# Designing a minibinder against a Weissella CtsR regulator

The target is a CtsR family transcriptional regulator from Weissella.

Target sequence: MTSKNMTDIIEAYLLQLLQSQSVVEIRRVELAQRFEVVPSQINYVLRTRFSTHRGYLVDSKRGGSGYIKIARIDEDARSHQLKAMLKMVSQQMTVQTSQELLQIIQDMELMTAREVELVATLLRPASLNRNSAKDGDQTRAHLMQELIERLRFEIIQEGE

Starting binder sequence: DDDDEDEKELEALIKALLEPNPGPGAEIVAKKLKKILNFGPKKRRKYLDIFKEALERQKEQQQ

All structures and outcomes here come from computational predictions evaluated at the binding interface, not from measurements.

## 1. Position 39

What is the effect of methionine in place of Phe39, in a binder loop?

Result: A predicted loss against the starting design. Phe39 rests on the target's Asn5, Met6 and Ile9, whereas the methionine variant has no reliably modelled pose. Methionine is also hydrophobic, but its flexible, unbranched chain may fit this patch less securely.

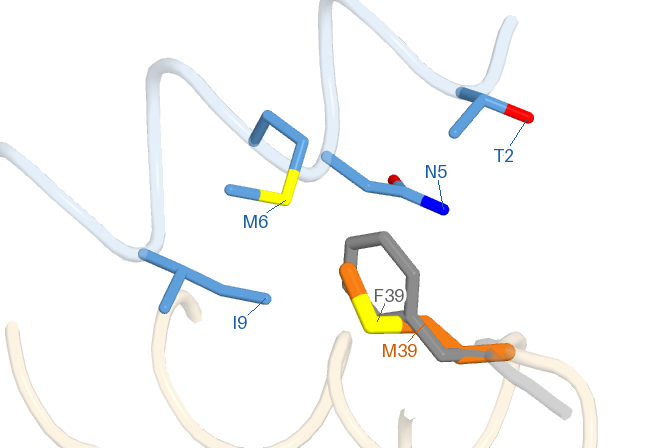
Methionine in place of Phe39 near target Thr2, Asn5, Met6 and Ile9, with the old side chain gray, the new one orange and target residues blue. The close-ups each come from a single predicted structure, whose polar contacts are dashed; the discussion ignores those that don't recur across predictions.

## 2. Position 26

How does phenylalanine in place of Ala26, in the binder's second helix, fare?

Result: It scores below the starting design. Ala26 only grazes the target's Gln19, and the variant's placement is uncertain. There may be too little room here for a ring.

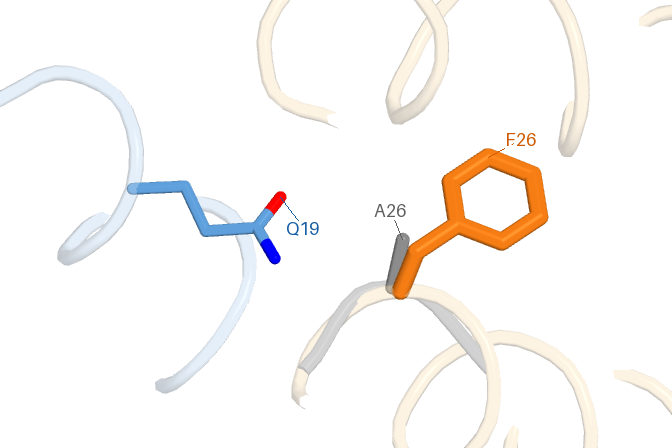
Phenylalanine in place of Ala26, beside target Gln19.

## 3. Positions 47 and 51

What happens with phenylalanine in place of Tyr47 and leucine in place of Phe51, both in the binder's third helix?

Result: The pair comes out far behind in the prediction. In the starting design, Tyr47 lies against the target's Met6 and Phe35, while Phe51 covers Ile9, Ala12 and Tyr13. One edit removes a hydroxyl and the other shrinks a hydrophobic side chain. No dependable pose emerges, and this variant cannot separate their effects.

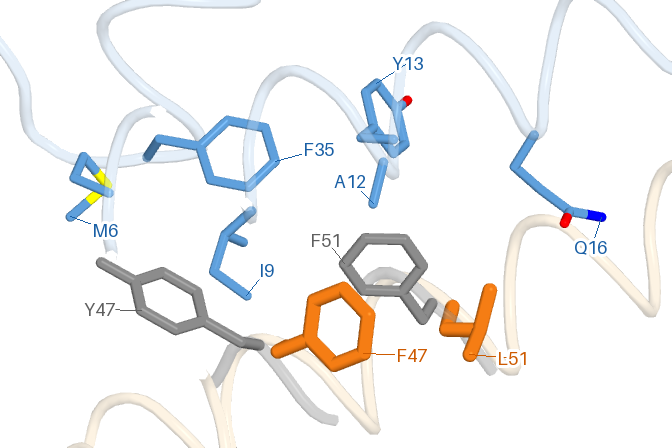
Phenylalanine in place of Tyr47 and leucine in place of Phe51, overlaid on the earlier pose with target Met6, Ile9, Ala12, Tyr13, Gln16 and Phe35.

## 4. Position 47

What does arginine in place of the binder's Tyr47 do?

Result: The calculation disfavors it. Tyrosine offers a flat ring to the target's nonpolar Met6 and Phe35. A flexible, charged arginine probably suits those neighbors poorly, though the model cannot place this variant with confidence.

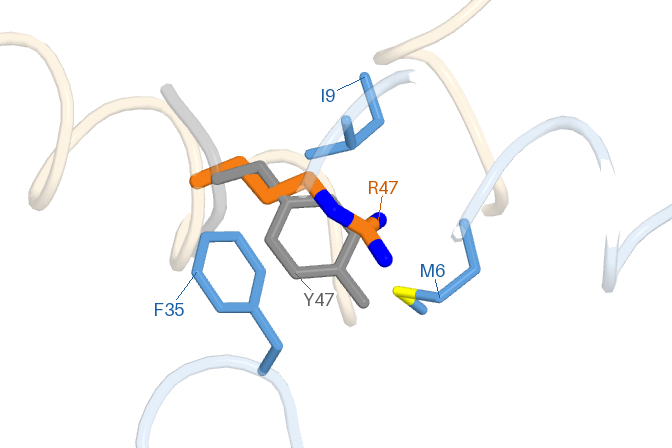
Arginine in place of Tyr47, overlaid on the earlier pose with target Met6, Ile9 and Phe35.

## 5. Positions 32 and 46

How does the binder respond to isoleucine in place of Lys32, in its second helix, and aspartate in place of Lys46, in its third?

Result: A large predicted loss. Lys32 forms salt bridges with the target's Asp8 and Glu11. Lys46 pairs with Glu36 and hydrogen-bonds to the backbone of Arg34. Isoleucine cannot pair with an acid, and aspartate would be expected to repel one. Either edit could be responsible, and the variant's pose is unresolved.

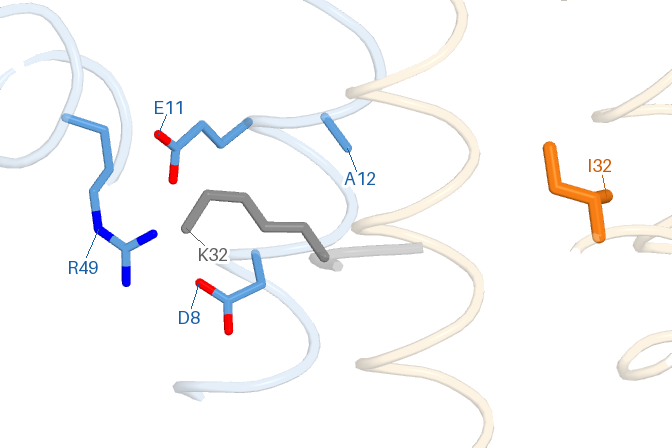
Isoleucine in place of Lys32, overlaid on the earlier pose with target Asp8, Glu11, Ala12 and Arg49.

## 6. Position 17

What follows from tyrosine in place of Leu17, in the binder's first helix?

Result: The predicted effect is negative, so the starting design remains the current lead. Leu17 sits against the target's Gln16. The longer, rigid tyrosine may not fit the same space, but there is no trustworthy pose to confirm that.

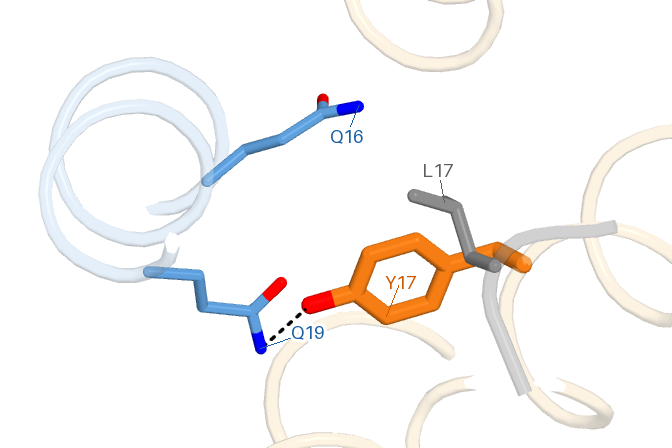
Tyrosine in place of Leu17, near target Gln16 and Gln19.

## 7. Position 29

What is the effect of isoleucine in place of Val29, in the binder's second helix?

Result: A predicted gain, and the variant becomes the current lead. Valine touches the target's Leu15; isoleucine keeps that contact and also reaches Gln19. Its extra carbon plausibly fills space while preserving valine's branched shape.

Elsewhere, binder Asn21 meets target Gln19 and binder Leu33 meets target Ala12. The binder gives up Lys46's hydrogen bond to target Arg34 and Gln58's packing against target Ser20.

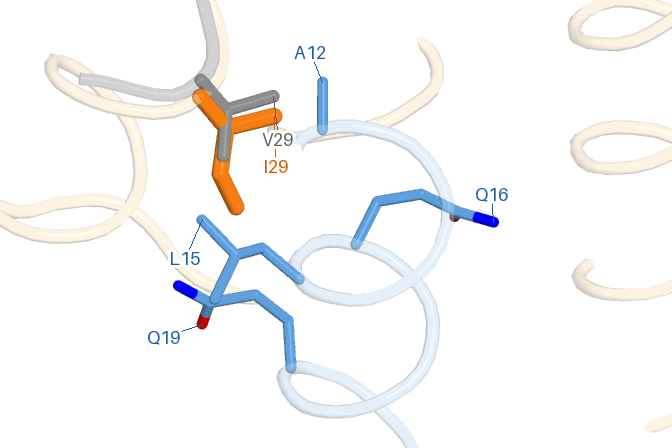
Isoleucine in place of Val29, with target Ala12, Leu15, Gln16 and Gln19.

## 8. Position 29

How does serine in place of the binder's Ile29 compare?

Result: It scores far below the current lead. Small, polar serine has little surface to offer the target's Leu15 and Gln19, and no convincing pose is found. The order of isoleucine, then valine, then serine suggests that hydrophobic bulk matters here.

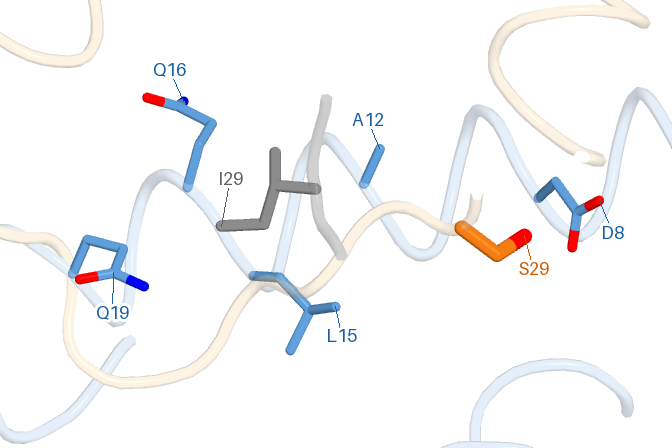
Serine in place of Ile29, overlaid on the earlier pose with target Asp8, Ala12, Leu15, Gln16 and Gln19.

## 9. Position 32

What happens with glutamine in place of the binder's Lys32?

Result: The calculation strongly disfavors it. Glutamine hydrogen-bonds to the target's Asp8 and Glu11, packs against Asp8 and Ala12, and removes a positive charge from beside Arg49. Binder Ile28 even gains contact with target Leu15. The salt bridges are gone, however, and neutral hydrogen bonds apparently cannot replace them. Lost charge pairing may also have contributed in variant 5.

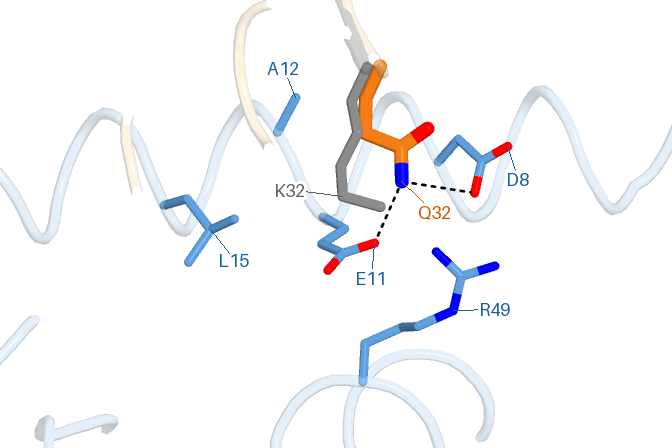
Glutamine in place of Lys32, with target Asp8, Glu11, Ala12, Leu15 and Arg49.

## 10. Position 54

What does valine in place of Ala54, in the binder's third helix, do?

Result: It comes out ahead in the prediction and joins Ile29 in the current lead. Alanine only brushes the target's Tyr13 and Gln16, while valine nestles against Tyr13 and Leu17, probably filling a hydrophobic gap.

Binder Tyr47 and Leu55 also gain contact with target Ile9 and Gln16, respectively, and Lys46 recovers its hydrogen bond to target Arg34. Binder Asn21 and Ile50 lose touch with target Gln19 and Phe35, respectively.

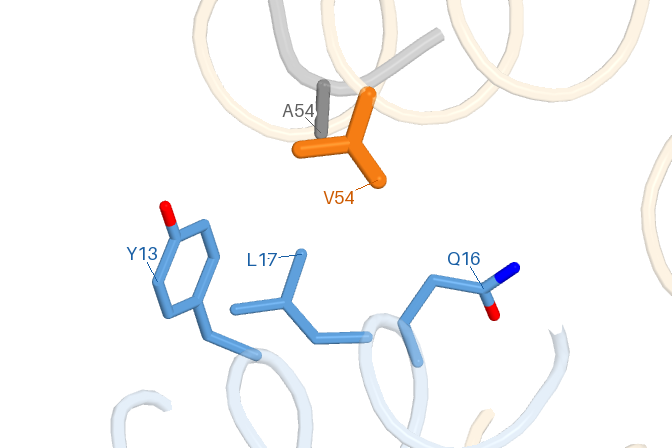
Valine in place of Ala54, with target Tyr13, Gln16 and Leu17.

## 11. Position 51

How does leucine in place of the binder's Phe51 fare on its own?

Result: The predicted effect is strongly negative. In the current lead, the ring lies against the target's Ala12 and Tyr13; with leucine, the binder's position becomes uncertain. Hydrophobicity alone seems insufficient without the broad aromatic face. This edit could account for variant 3, leaving the effect of phenylalanine at 47 unknown.

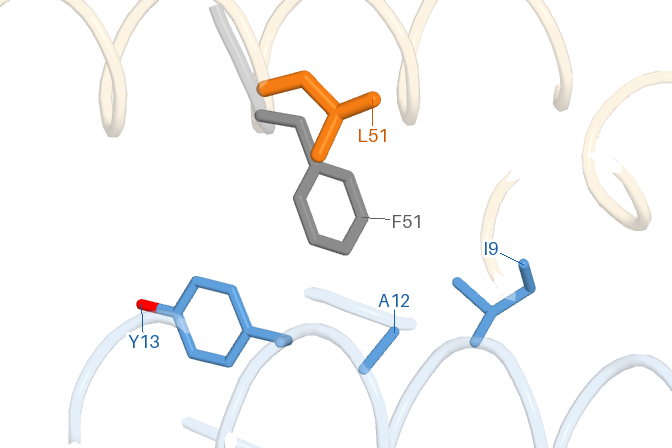
Leucine in place of Phe51, overlaid on the earlier pose with target Ile9, Ala12 and Tyr13.

## 12. Position 39

What is the effect of leucine in place of the binder's Phe39?

Result: The prediction is about level, and the current lead stays. Leucine holds on to the target's Ile9 but lets go of Asn5 and Met6. Binder Leu17 gains packing and a backbone hydrogen bond with target Gln16, and binder Lys35 reaches target Ile9, while binder Asn38, Lys46 and Leu55 lose contacts.

These shifts may cancel out. The ring appears dispensable, and branched leucine may sit on Ile9 more securely than methionine, although methionine was tried in an earlier design.

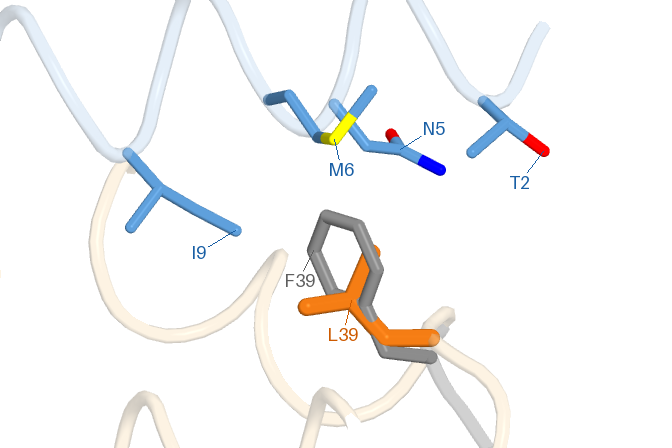
Leucine in place of Phe39, with target Thr2, Asn5, Met6 and Ile9.

## 13. Positions 33 and 36

What follows from proline in place of Leu33 and tyrosine in place of Ile36, both in the binder's second helix?

Result: The variant falls far behind in the prediction. Leu33 contacts the target's Ala12, and Ile36 contacts Ile9. Proline tends to disrupt helices, and tyrosine may crowd the interface. With simultaneous edits and no reliable pose, neither can be singled out.

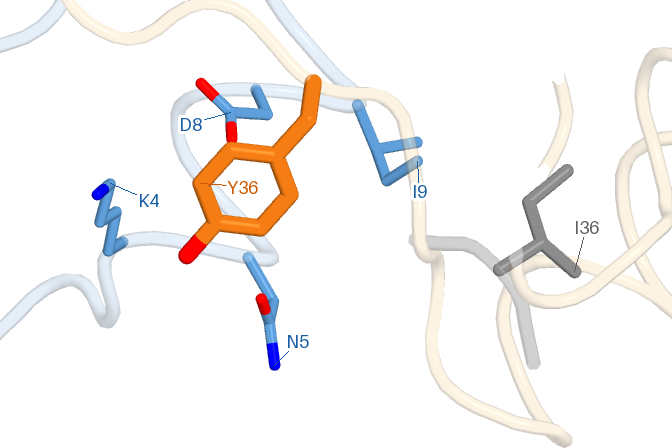
Tyrosine in place of Ile36, overlaid on the earlier pose with target Lys4, Asn5, Asp8 and Ile9.

## 14. Position 54

How does glutamate in place of the binder's Val54 compare?

Result: It scores below the current lead. Glutamate still touches the target's Tyr13 and Leu17, so the likely cost is placing a charge against largely nonpolar surface. Binder Ile50 regains target Phe35, but binder Leu55 leaves target Gln16 and Lys46 loses its hydrogen bond to target Arg34.

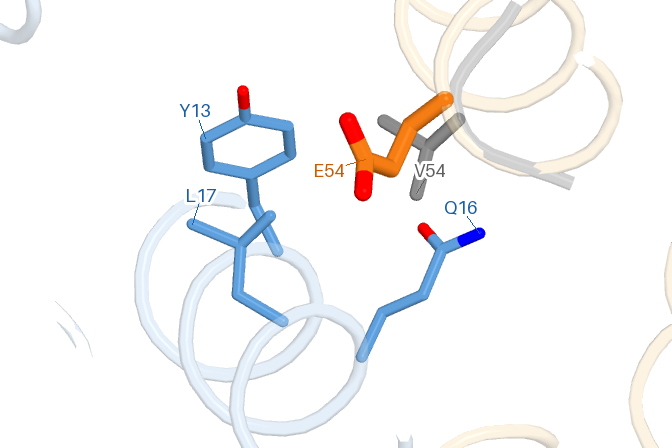
Glutamate in place of Val54, with target Tyr13, Gln16 and Leu17.

## 15. Positions 21 and 39

What happens with tyrosine in place of Asn21 and leucine in place of Phe39, both in binder loops?

Result: The calculation favors the pair, and both edits enter the current lead. Asn21 has no stable contact with the target, whereas tyrosine lies against Gln19 and Ser20. Leu39 again touches only target Ile9, with much the same surrounding shifts as in variant 12. Since leucine alone makes little difference there, the gain probably comes from the surface that the tyrosine ring covers.

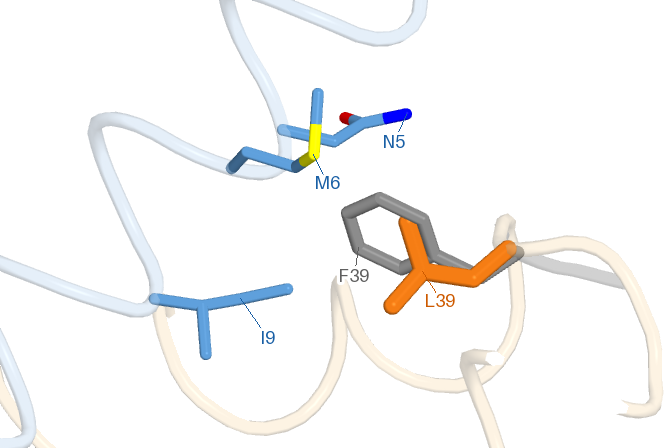
Leucine in place of Phe39, with target Asn5, Met6 and Ile9.

## 16. Position 36

What does leucine in place of the binder's Ile36 do?

Result: A predicted loss. Both isomers contact the target's Ile9, so that contact does not explain the difference. Binder Leu39 gains target Met6, but binder Lys43 loses it, and binder Tyr47 loses target Ile9. The altered branching may unsettle the neighboring side chains.

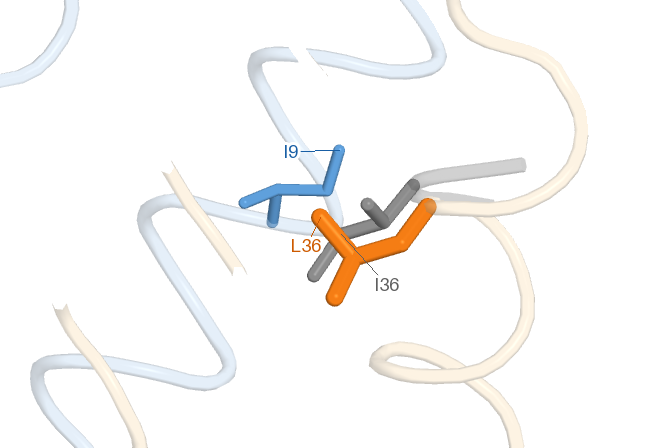
Leucine in place of Ile36, beside target Ile9.

## What this target wants from a binder

The best design is variant 15, which scores far above the start and has a confidently predicted interface. It carries tyrosine in place of Asn21, isoleucine in place of Val29, leucine in place of Phe39 and valine in place of Ala54.

Final binder sequence: DDDDEDEKELEALIKALLEPYPGPGAEIIAKKLKKILNLGPKKRRKYLDIFKEVLERQKEQQQ

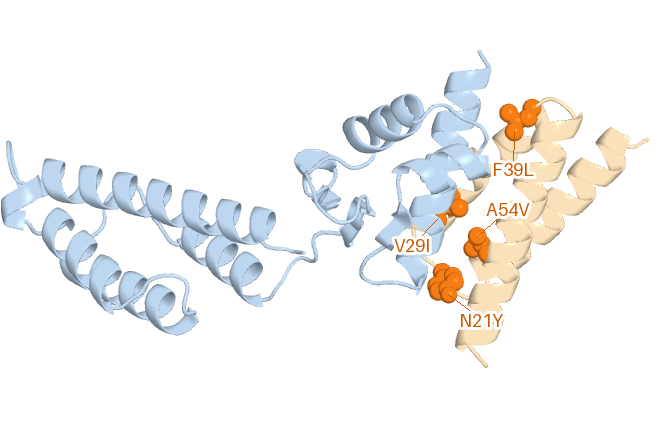
The whole final complex, with the target pale blue, the binder pale orange and the side chains that differ from the start as orange spheres.

The predictions favor a hydrophobic center over the target's Met6, Ile9, Ala12, Tyr13 and Phe35. The binder supplies aromatic Tyr47 and Phe51, supported by Leu33, Ile36 and Ile50, with either leucine or phenylalanine at 39. Modestly larger branched side chains help beside this center: Ile29 against target Leu15 and Gln19, and Val54 against target Tyr13 and Leu17.

Around the edge, the calculation favors a positive charge at binder position 32, facing target Asp8 and Glu11, and appears to favor tyrosine at 21, over target Gln19 and Ser20. Binder Lys35 also pairs with target Asp8, and binder Gln58 hydrogen-bonds to target Gln16 and Ser20, though neither is varied here.

The predictions disfavor a neutral replacement for Lys32, a charge at binder positions 47 or 54, a small polar residue at 29, and the larger rings tried at 17 and 26. Even conservative edits can be costly, as with leucine at 36 or 51 and methionine at 39, so side-chain shape seems to matter alongside hydrophobicity.